# Tuning a nanobody against a HigA family antidote protein

The target was a HigA family addiction module antidote protein from the Terrabacteria group.

Target sequence: MSTERRLSPIHPGKILNEEFLVPMQVSQYRLAKEMGVDATRIHSIVKGKRAITAETALLLGRFFGNSPGFWMGLQSQYDLEVAQDRLSESYPIGTETDRSGWVQAG

Starting nanobody, numbered sequentially along the chain: QVQLQESGGGLVQAGGSLRLSCAASGSISSDNLMGWYRQAPGKEREFVAAINSRGITNYADSVKGRFTISRDNAKNTVYLQMNSLKPEDTAVYYCAVFDVSGRIRTYWGQGTQVTVSS

The predicted pose of the binder on its target:
């Protein structure tokens, strides 16, 4: 029935920009200044060229007041999805055997 | 659902002071930012100040040193102390709350008028 491929993995920088910075009207320059980092670091993250490291997650958590784990979680999910796509290209056997009914940990 | 109640606006002479308050009610996670934005006639709404749940503050350059944001976490209330007011501070001031505990959720107040006469 549906044969659509899964959408491309969403880099955490897209979430940072579209869900946090834009609605709050915080520029990338302002964020970098308040974090004490170079503006090119924030720009690279937003463009999907740089990962959110644990250090960056701590700084983002300090600025927004949320858990650094939220940011690390976004990065971890992105990394898993990228690796899954890469693995599927290398080992296409089994892509048809996904039983969607797998029990997931709660 | 979050409801915001602003107060404290009014007419004031240049050089004077006002204190804005905004009380948030309803279900808000402890991970939130509260802030103030303003919109003068014919202009885009602009950022004024924000404070996160841990007390970290951020100010627009145009108000730094004159305005002070603070919050009372027990009351879910944010304040903006505005000193040394100038006619160019005349605007509708909007309270905003950003729930940042996961997927962001944004709530806006109805606005309160601040008018600074020369």
């Amino acid at each position: 029935m549906s044969t659509e491929r899964r959408l491309s993995p969403i880099h955490p920088g897209k979430i940072l920009n579209e869900e946090f910075l834009v609605p709050m009207q915080v520029s990338q320059y302002r964020l970098a200044k308040e974090m004490g980092v170079d503006a090119t670091r924030i720009h690279s993250i937003v463009k999907g060229k740089r990962a959110i490291t644990a250090e960056t997650a701590l700084l983002l958590g300090r600025f927004f007041g949320n858990s650094p784990g939220f940011w690390m979680g976004l990065q971890s999910q992105y990394d898993l999805e990228v690796a899954q796509d890469r693995l599927s290209e290398s080992y296409p056997i089994g892509t048809e055997t996904d039983r969607s009914g797998w029990v997931q940990a709660g | 659902q979050v409801q915001l109640q602003e107060s404290g606006g009014g007419l004031v002479q240049a050089g004077g002071s006002l204190r804005l308050s905004c009380a948030a009610s309803g279900s808000i996670s402890s991970d939130n930012l509260m802030g103030w934005y303003r919109q003068a006639p014919g202009k885009e709404r602009e950022f004024v100040a924000a404070i996160n749940s841990r007390g970290i503050t951020n100010y627009a350059d145009s108000v730094k040193g004159r305005f002070t944001i603070s919050r009372d976490n027990a009351k879910n209330t944010v304040y903006l102390q505005m000193n040394s007011l100038k006619p160019e501070d005349t605007a509708v001031y909007y309270c905003a709350v950003f729930d940042v505990s996961g997927r962001i959720r944004t709530y806006w107040g109805q606005g309160t008028q601040v008018t600074v006469s020369s």

Structures and binding changes alike were predicted by computer, not measured in the lab.

## 1. Positions 59 and 98

The first candidate combined Y to Q at position 59 in CDR2 with F to M at position 98 in CDR3. Y59's backbone had hydrogen-bonded to target R30, and F98 had rested against target M24.

The pair was predicted to impair binding severely and was dropped. No reliable binding mode emerged, so contacts could not show which mutation was responsible.

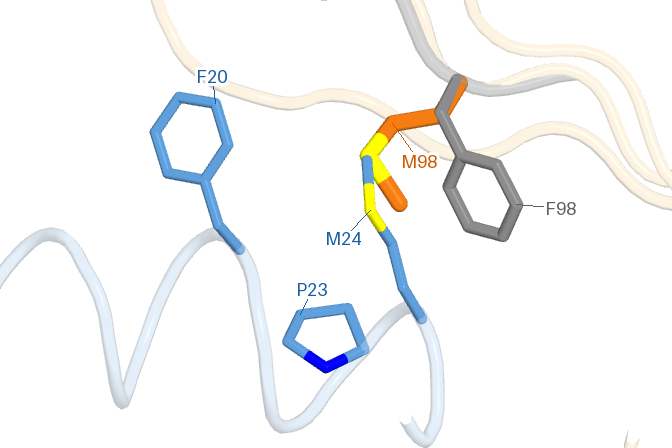
F to M at position 98, overlaid on the parent pose near target F20, P23 and M24, with the old side chain gray, the new one orange and target residues blue. Throughout, dashed lines are the polar contacts of just the one model drawn; the text goes by what most predictions agree on, which may be fewer bonds.

## 2. Positions 104 and 106

CDR3 received I to V at position 104 and T to V at position 106. I104 had contacted target E19, F20 and M24, while T106 had grazed target P23.

The modelled interface was essentially unchanged, and the parent sequence stayed. V104 kept all three partners and V106 made no lasting contact, suggesting that a smaller hydrophobic residue sufficed at 104.

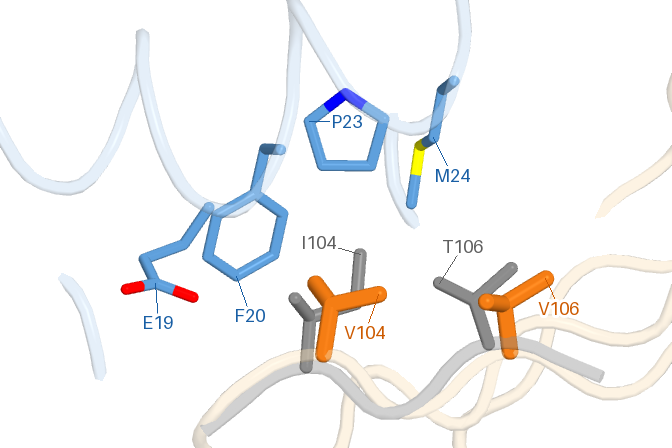
I to V at position 104 and T to V at position 106, with target E19, F20, P23 and M24.

## 3. Positions 53 and 103

S to Y at position 53 in CDR2 accompanied R to M at position 103 in CDR3. S53 had brushed target G65, and R103 had formed a salt bridge with target E19.

Expected to be a much weaker binder, this candidate was discarded. It had no dependable pose. Methionine cannot form a salt bridge, but tyrosine's bulk may also have interfered.

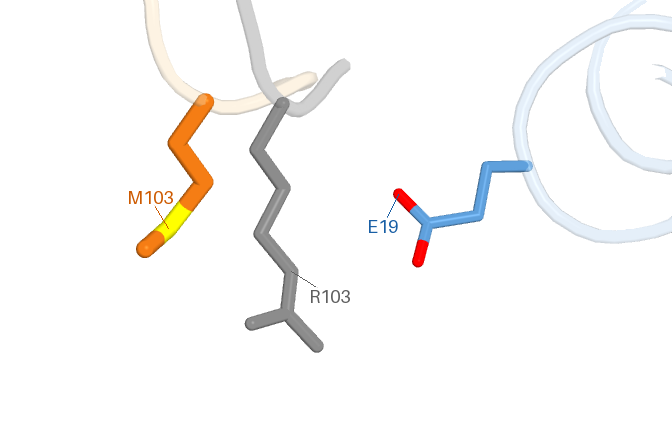
R to M at position 103, overlaid on the parent pose beside target E19.

## 4. Positions 53, 54 and 58

CDR2 took S to R at position 53, R to G at position 54 and N to Y at position 58. S53 had skimmed target G65, R54 had touched it and hydrogen-bonded to target G61's backbone, and N58 had contacted target E34.

The modelled interface improved, making this the parent sequence. Y58 lay against target E34 and F63 and hydrogen-bonded to the latter's backbone. R53 remained peripheral, and G54 had no steady partner. Elsewhere, the backbones of framework R45 and F47 bonded to target Q25, and binder R103 reached target I15. Tyrosine's longer reach plausibly helped, though it was not tested alone.

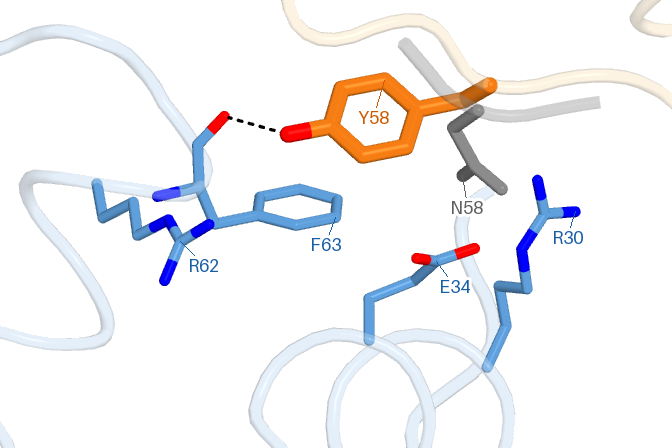
N to Y at position 58, with target R30, E34, R62 and F63.

## 5. Positions 33, 59 and 101

The mutations were L to I at position 33 in CDR1, Y to P at position 59 and S to I at position 101 in CDR3. L33 had nestled against target M24 and F64, Y59's backbone had bonded to target R30, and S101 had grazed target F70.

Together they were predicted to impair binding and were not kept. The pose shifted: I33 retained both partners, P59 lost the hydrogen bond, and I101 made no steady contact. Proline's constrained backbone may have been the problem.

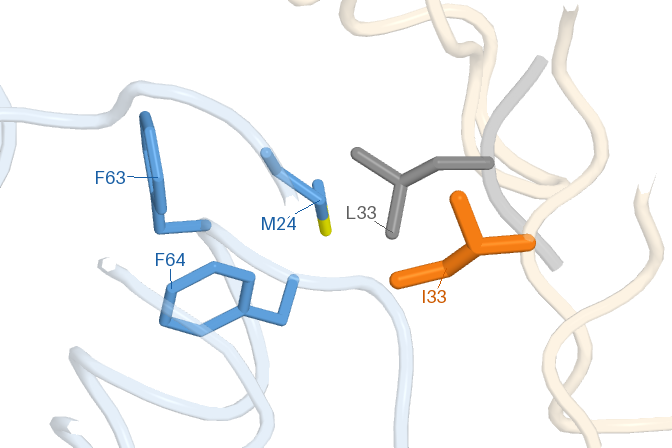
L to I at position 33, with target M24, F63 and F64.

## 6. Positions 52 and 58

N to D at position 52 in CDR2 came with Y to R at position 58. N52 had hydrogen-bonded to the backbones of target R62 and F63 and touched target F64 and G65. Y58 had engaged target E34 and F63.

The modelled interface deteriorated sharply, leaving no credible pose, and the parent sequence stood. Aspartate lacks asparagine's side-chain hydrogen-bond donor and arginine lacks tyrosine's ring, so either loss could have mattered.

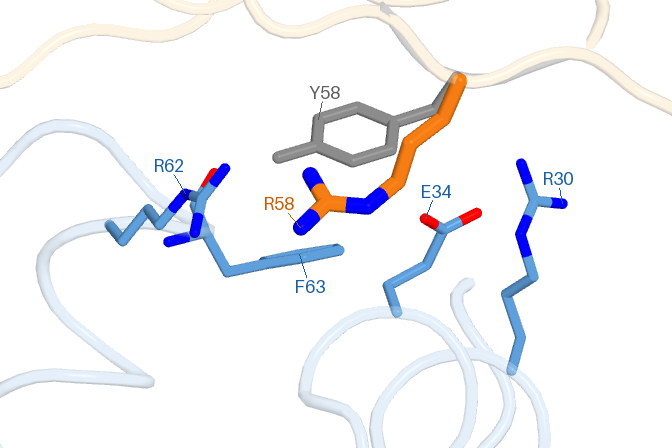
Y to R at position 58, overlaid on the parent pose near target R30, E34, R62 and F63.

## 7. Positions 52 and 103

Next came N to H at position 52 and R to K at position 103. N52 had held the target backbone at R62 and F63, while R103 had touched target I15 and paired with target E19.

This candidate was expected to be a far weaker binder and was dropped. It could not be placed reliably. Lysine preserved the charge, so the cause may have been histidine's shape or lysine's shorter reach.

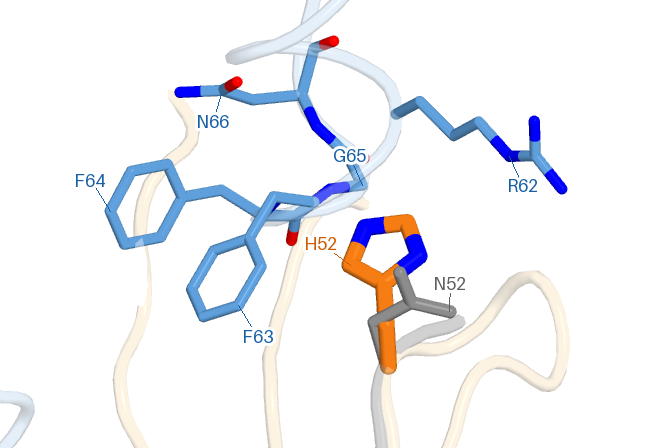
N to H at position 52, overlaid on the parent pose beside target R62 through N66.

## 8. Positions 52 and 104

N to Q at position 52 lengthened the residue bonded to target R62 and F63. I to Y at position 104 enlarged the one against target E19, F20 and M24.

These mutations were predicted to impair binding greatly, gave no trustworthy pose and were set aside. Glutamine retains the amide, hinting that length mattered at 52, although tyrosine could have crowded position 104.

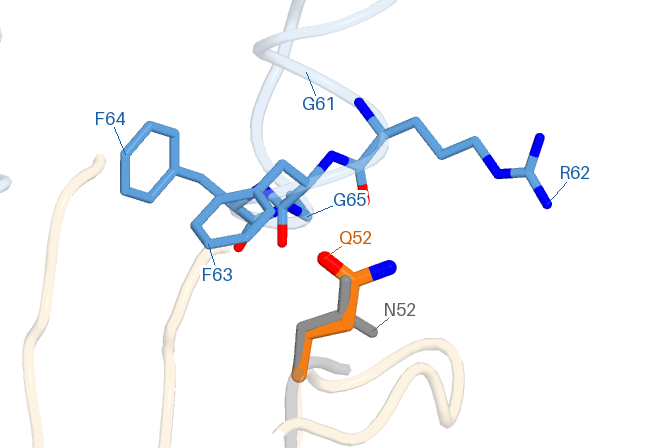
N to Q at position 52, overlaid on the parent pose beside target G61 through G65.

## 9. Positions 98 and 103

This candidate paired F to I at position 98 with R to K at position 103. F98 had leaned on target M24, and R103 on target I15 and E19.

The modelled interface deteriorated badly, and neither mutation was kept. No clear pose explained why, though a second setback involving K103 suggested that charge alone might not replace arginine.

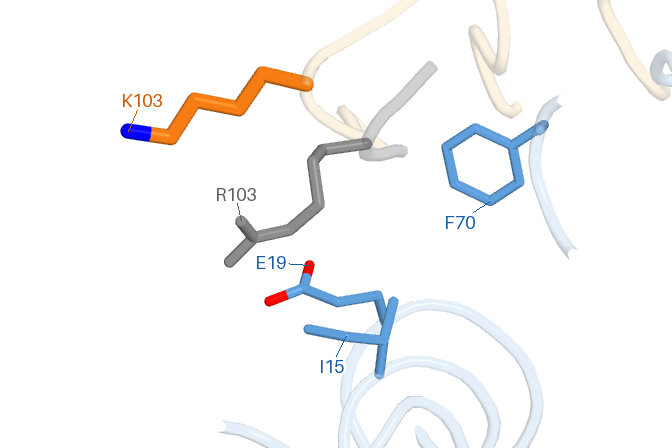
R to K at position 103, with target I15, E19 and F70.

## 10. Positions 33, 58 and 98

L to F at position 33 joined Y to L at position 58 and F to W at position 98. L33 had contacted target M24 and F64, Y58 target E34 and F63, and F98 target M24.

The result, expected to be a much weaker binder, lacked a settled pose and was discarded. Enlarging two neighbours of target M24 may have overfilled that space.

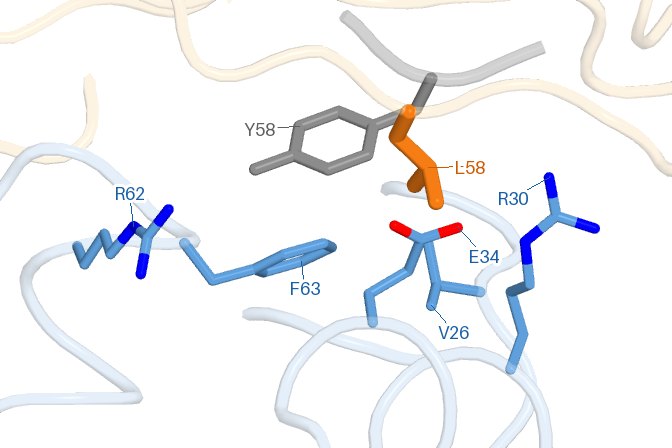
Y to L at position 58, with target V26, R30, E34, R62 and F63.

## 11. Positions 53 and 58

R to S at position 53 and Y to N at position 58 restored two starting residues. R53 had only brushed target G65, whereas Y58 had both touched and hydrogen-bonded to target F63.

The reversions were predicted to impair binding heavily and were not adopted. No reliable pose remained. Perhaps N58 was inadequate once binder R54 and its contacts were gone.

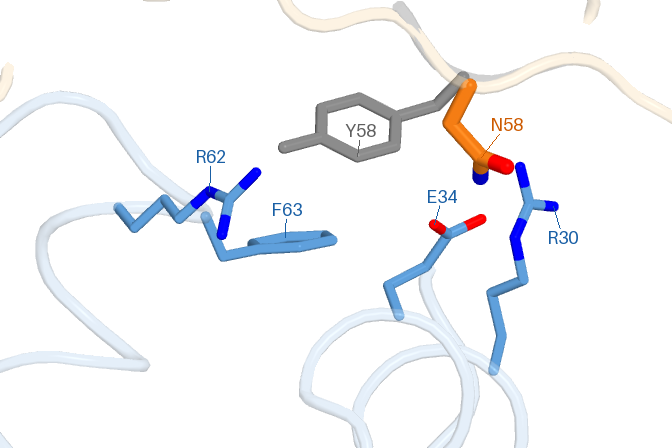
Y to N at position 58, overlaid on the parent pose near target R30, E34, R62 and F63.

## 12. Positions 33 and 58

L to Y at position 33 was combined with Y to N at position 58. L33 had sat against target M24 and F64, and Y58 against target E34 and F63.

The modelled interface deteriorated steeply, so the parent sequence stayed. Without a convincing pose, extra bulk at 33 and the missing ring at 58 were both plausible causes.

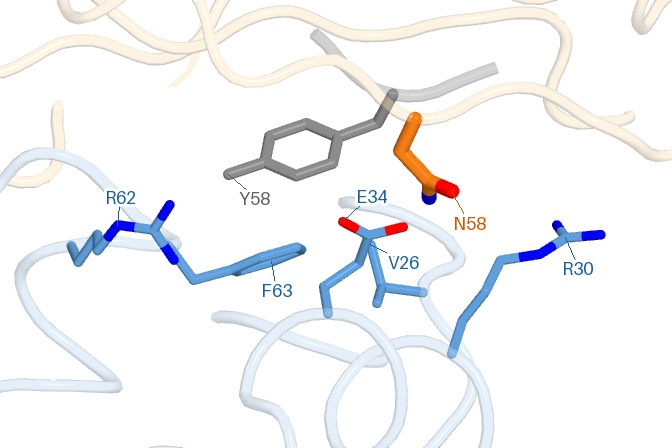
Y to N at position 58, with target V26, R30, E34, R62 and F63.

## 13. Positions 58 and 102

Y to L at position 58 came with G to R at position 102 in CDR3. Y58 had engaged target E34 and F63, while G102 had skimmed target F20 and F70.

This candidate was expected to be a weaker binder and was dropped. L58 contacted target V26, R30, E34 and F63, and R102 stayed marginal. Losing tyrosine's hydrogen bond to the target backbone may have outweighed that packing.

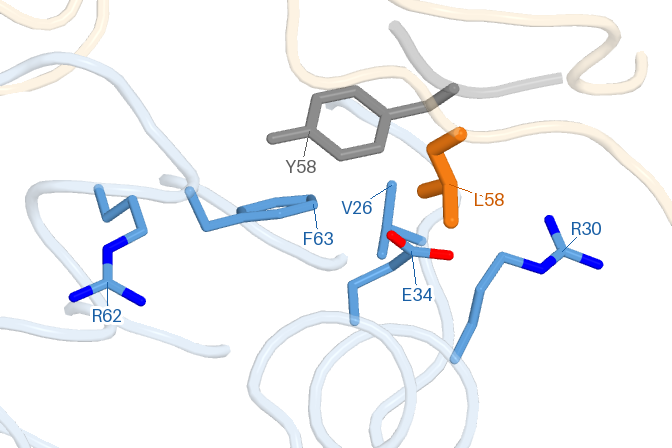
Y to L at position 58, with target V26, R30, E34, R62 and F63.

## 14. Positions 33 and 53

The mutations were L to I at position 33 and R to S at position 53. L33 had touched target M24 and F64, and R53 had grazed target G65.

They were predicted to improve binding and entered the parent sequence. I33 kept both partners, while S53 hydrogen-bonded to target G65's backbone. That bond may have helped, and serine's acceptability here pointed to N58 as the likelier problem in candidate 11.

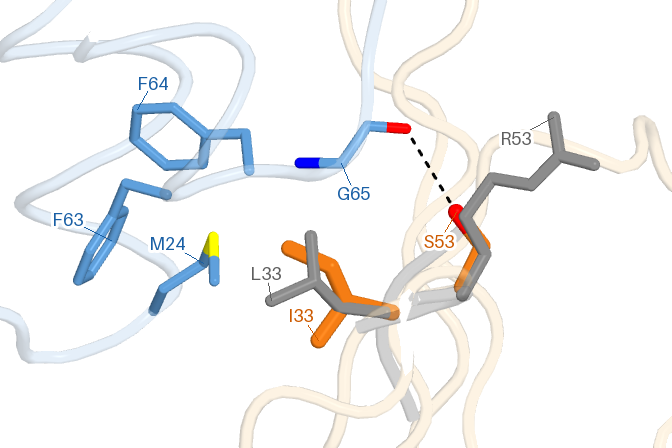
L to I at position 33 and R to S at position 53, with target M24, F63, F64 and G65.

## 15. Positions 98 and 104

F to K at position 98 accompanied I to L at position 104. F98 had rested on target M24, and I104 on target E19, F20 and M24.

The modelled interface improved greatly, and this became the parent sequence. K98 lay against target E19, forming a salt bridge and a hydrogen bond to its backbone. L104 contacted target E19, F20 and F70. As the pose shifted, framework Y37 moved its hydrogen bond from target M24 to P23, and framework F47 reached target M24. Lysine probably supplied a useful charge pairing while F47 took over the hydrophobic contact, though L104 may also have contributed.

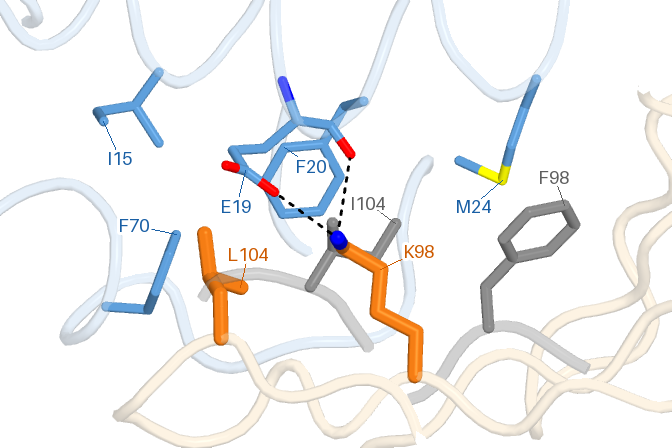
F to K at position 98 and I to L at position 104, with target I15, E19, F20, M24 and F70.

## 16. Positions 31, 98 and 102

This candidate carried D to S at position 31 in CDR1, K to F at position 98 and G to A at position 102. D31 had contacted target N66, K98 had paired with target E19, and G102 had brushed target F70.

It was expected to be a far weaker binder and was discarded. In a shifted pose, F98 returned to target M24, S31 bonded to target G65's backbone, and A102 remained peripheral. Because L104 was still present, the decline supported a role for lysine without isolating it.

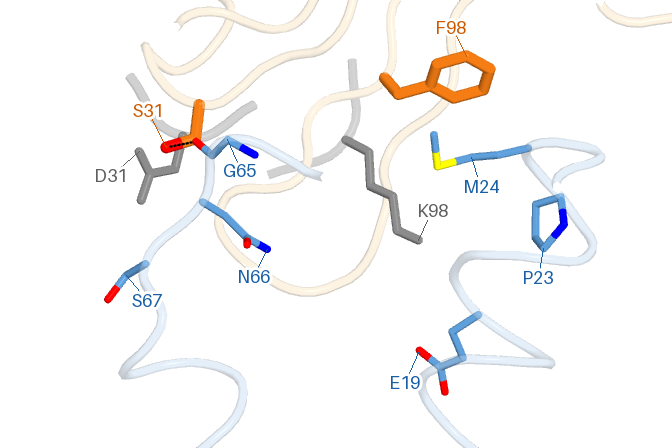
D to S at position 31 and K to F at position 98, with target E19, M24, G65 and N66.

## 17. Positions 100 and 101

CDR3 received V to L at position 100 and S to R at position 101. V100 had touched target F20 and N66, bonding to the latter through its own backbone. S101 had grazed target F70.

The pair was predicted to impair binding and was not kept. L100 additionally reached target G65 but lost the hydrogen bond, and R101 found no steady partner. Binder D31, N52 and K98 also lost packing, suggesting that leucine disturbed a snug fit.

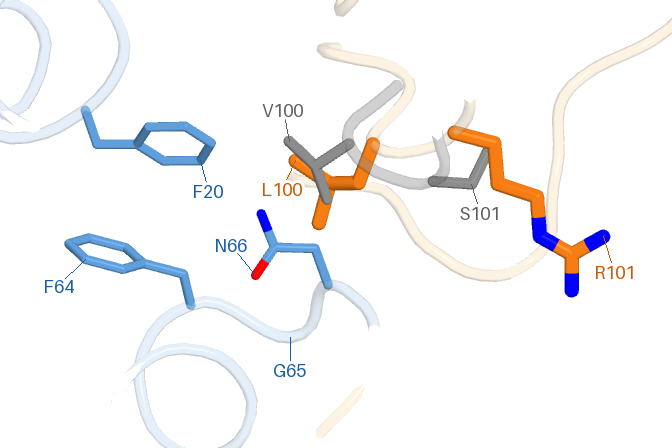
V to L at position 100 and S to R at position 101, with target F20, F64, G65 and N66.

## What the predictions favored

Candidate 15 was the best overall and was expected to be a much stronger binder than the starting nanobody. Its new residues were I33, G54, Y58, K98 and L104.

Final sequence: QVQLQESGGGLVQAGGSLRLSCAASGSISSDNIMGWYRQAPGKEREFVAAINSGGITYYADSVKGRFTISRDNAKNTVYLQMNSLKPEDTAVYYCAVKDVSGRLRTYWGQGTQVTVSS

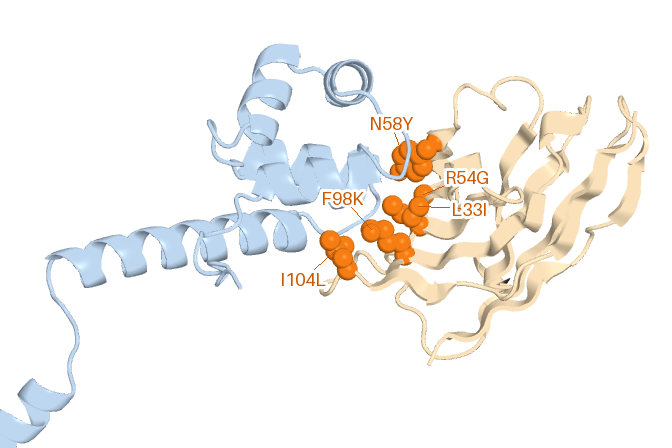
The final complex, with the target pale blue, the binder pale orange and side chains differing from the start as orange spheres.

The predictions favored hydrophobic coverage of target F20, M24, F63 and F64, secured by polar contacts. In CDR2, that meant a short amide at 52 and tyrosine at 58, both hydrogen-bonded to target F63's backbone. In CDR3, it meant lysine at 98 facing target E19, compact valine at 100 beside target F20 and N66, and an aliphatic residue at 104. Binder I33 and F47 covered target M24, while binder Y37 held target P23's backbone.

They disfavored replacing binder N52 or Y58, putting aromatics at 33 or 104, introducing proline at 59 and enlarging 100. Candidates replacing R103 also fared poorly, although it was not among the final pose's contacts. Since every candidate combined mutations, these preferences for individual positions remained inferences.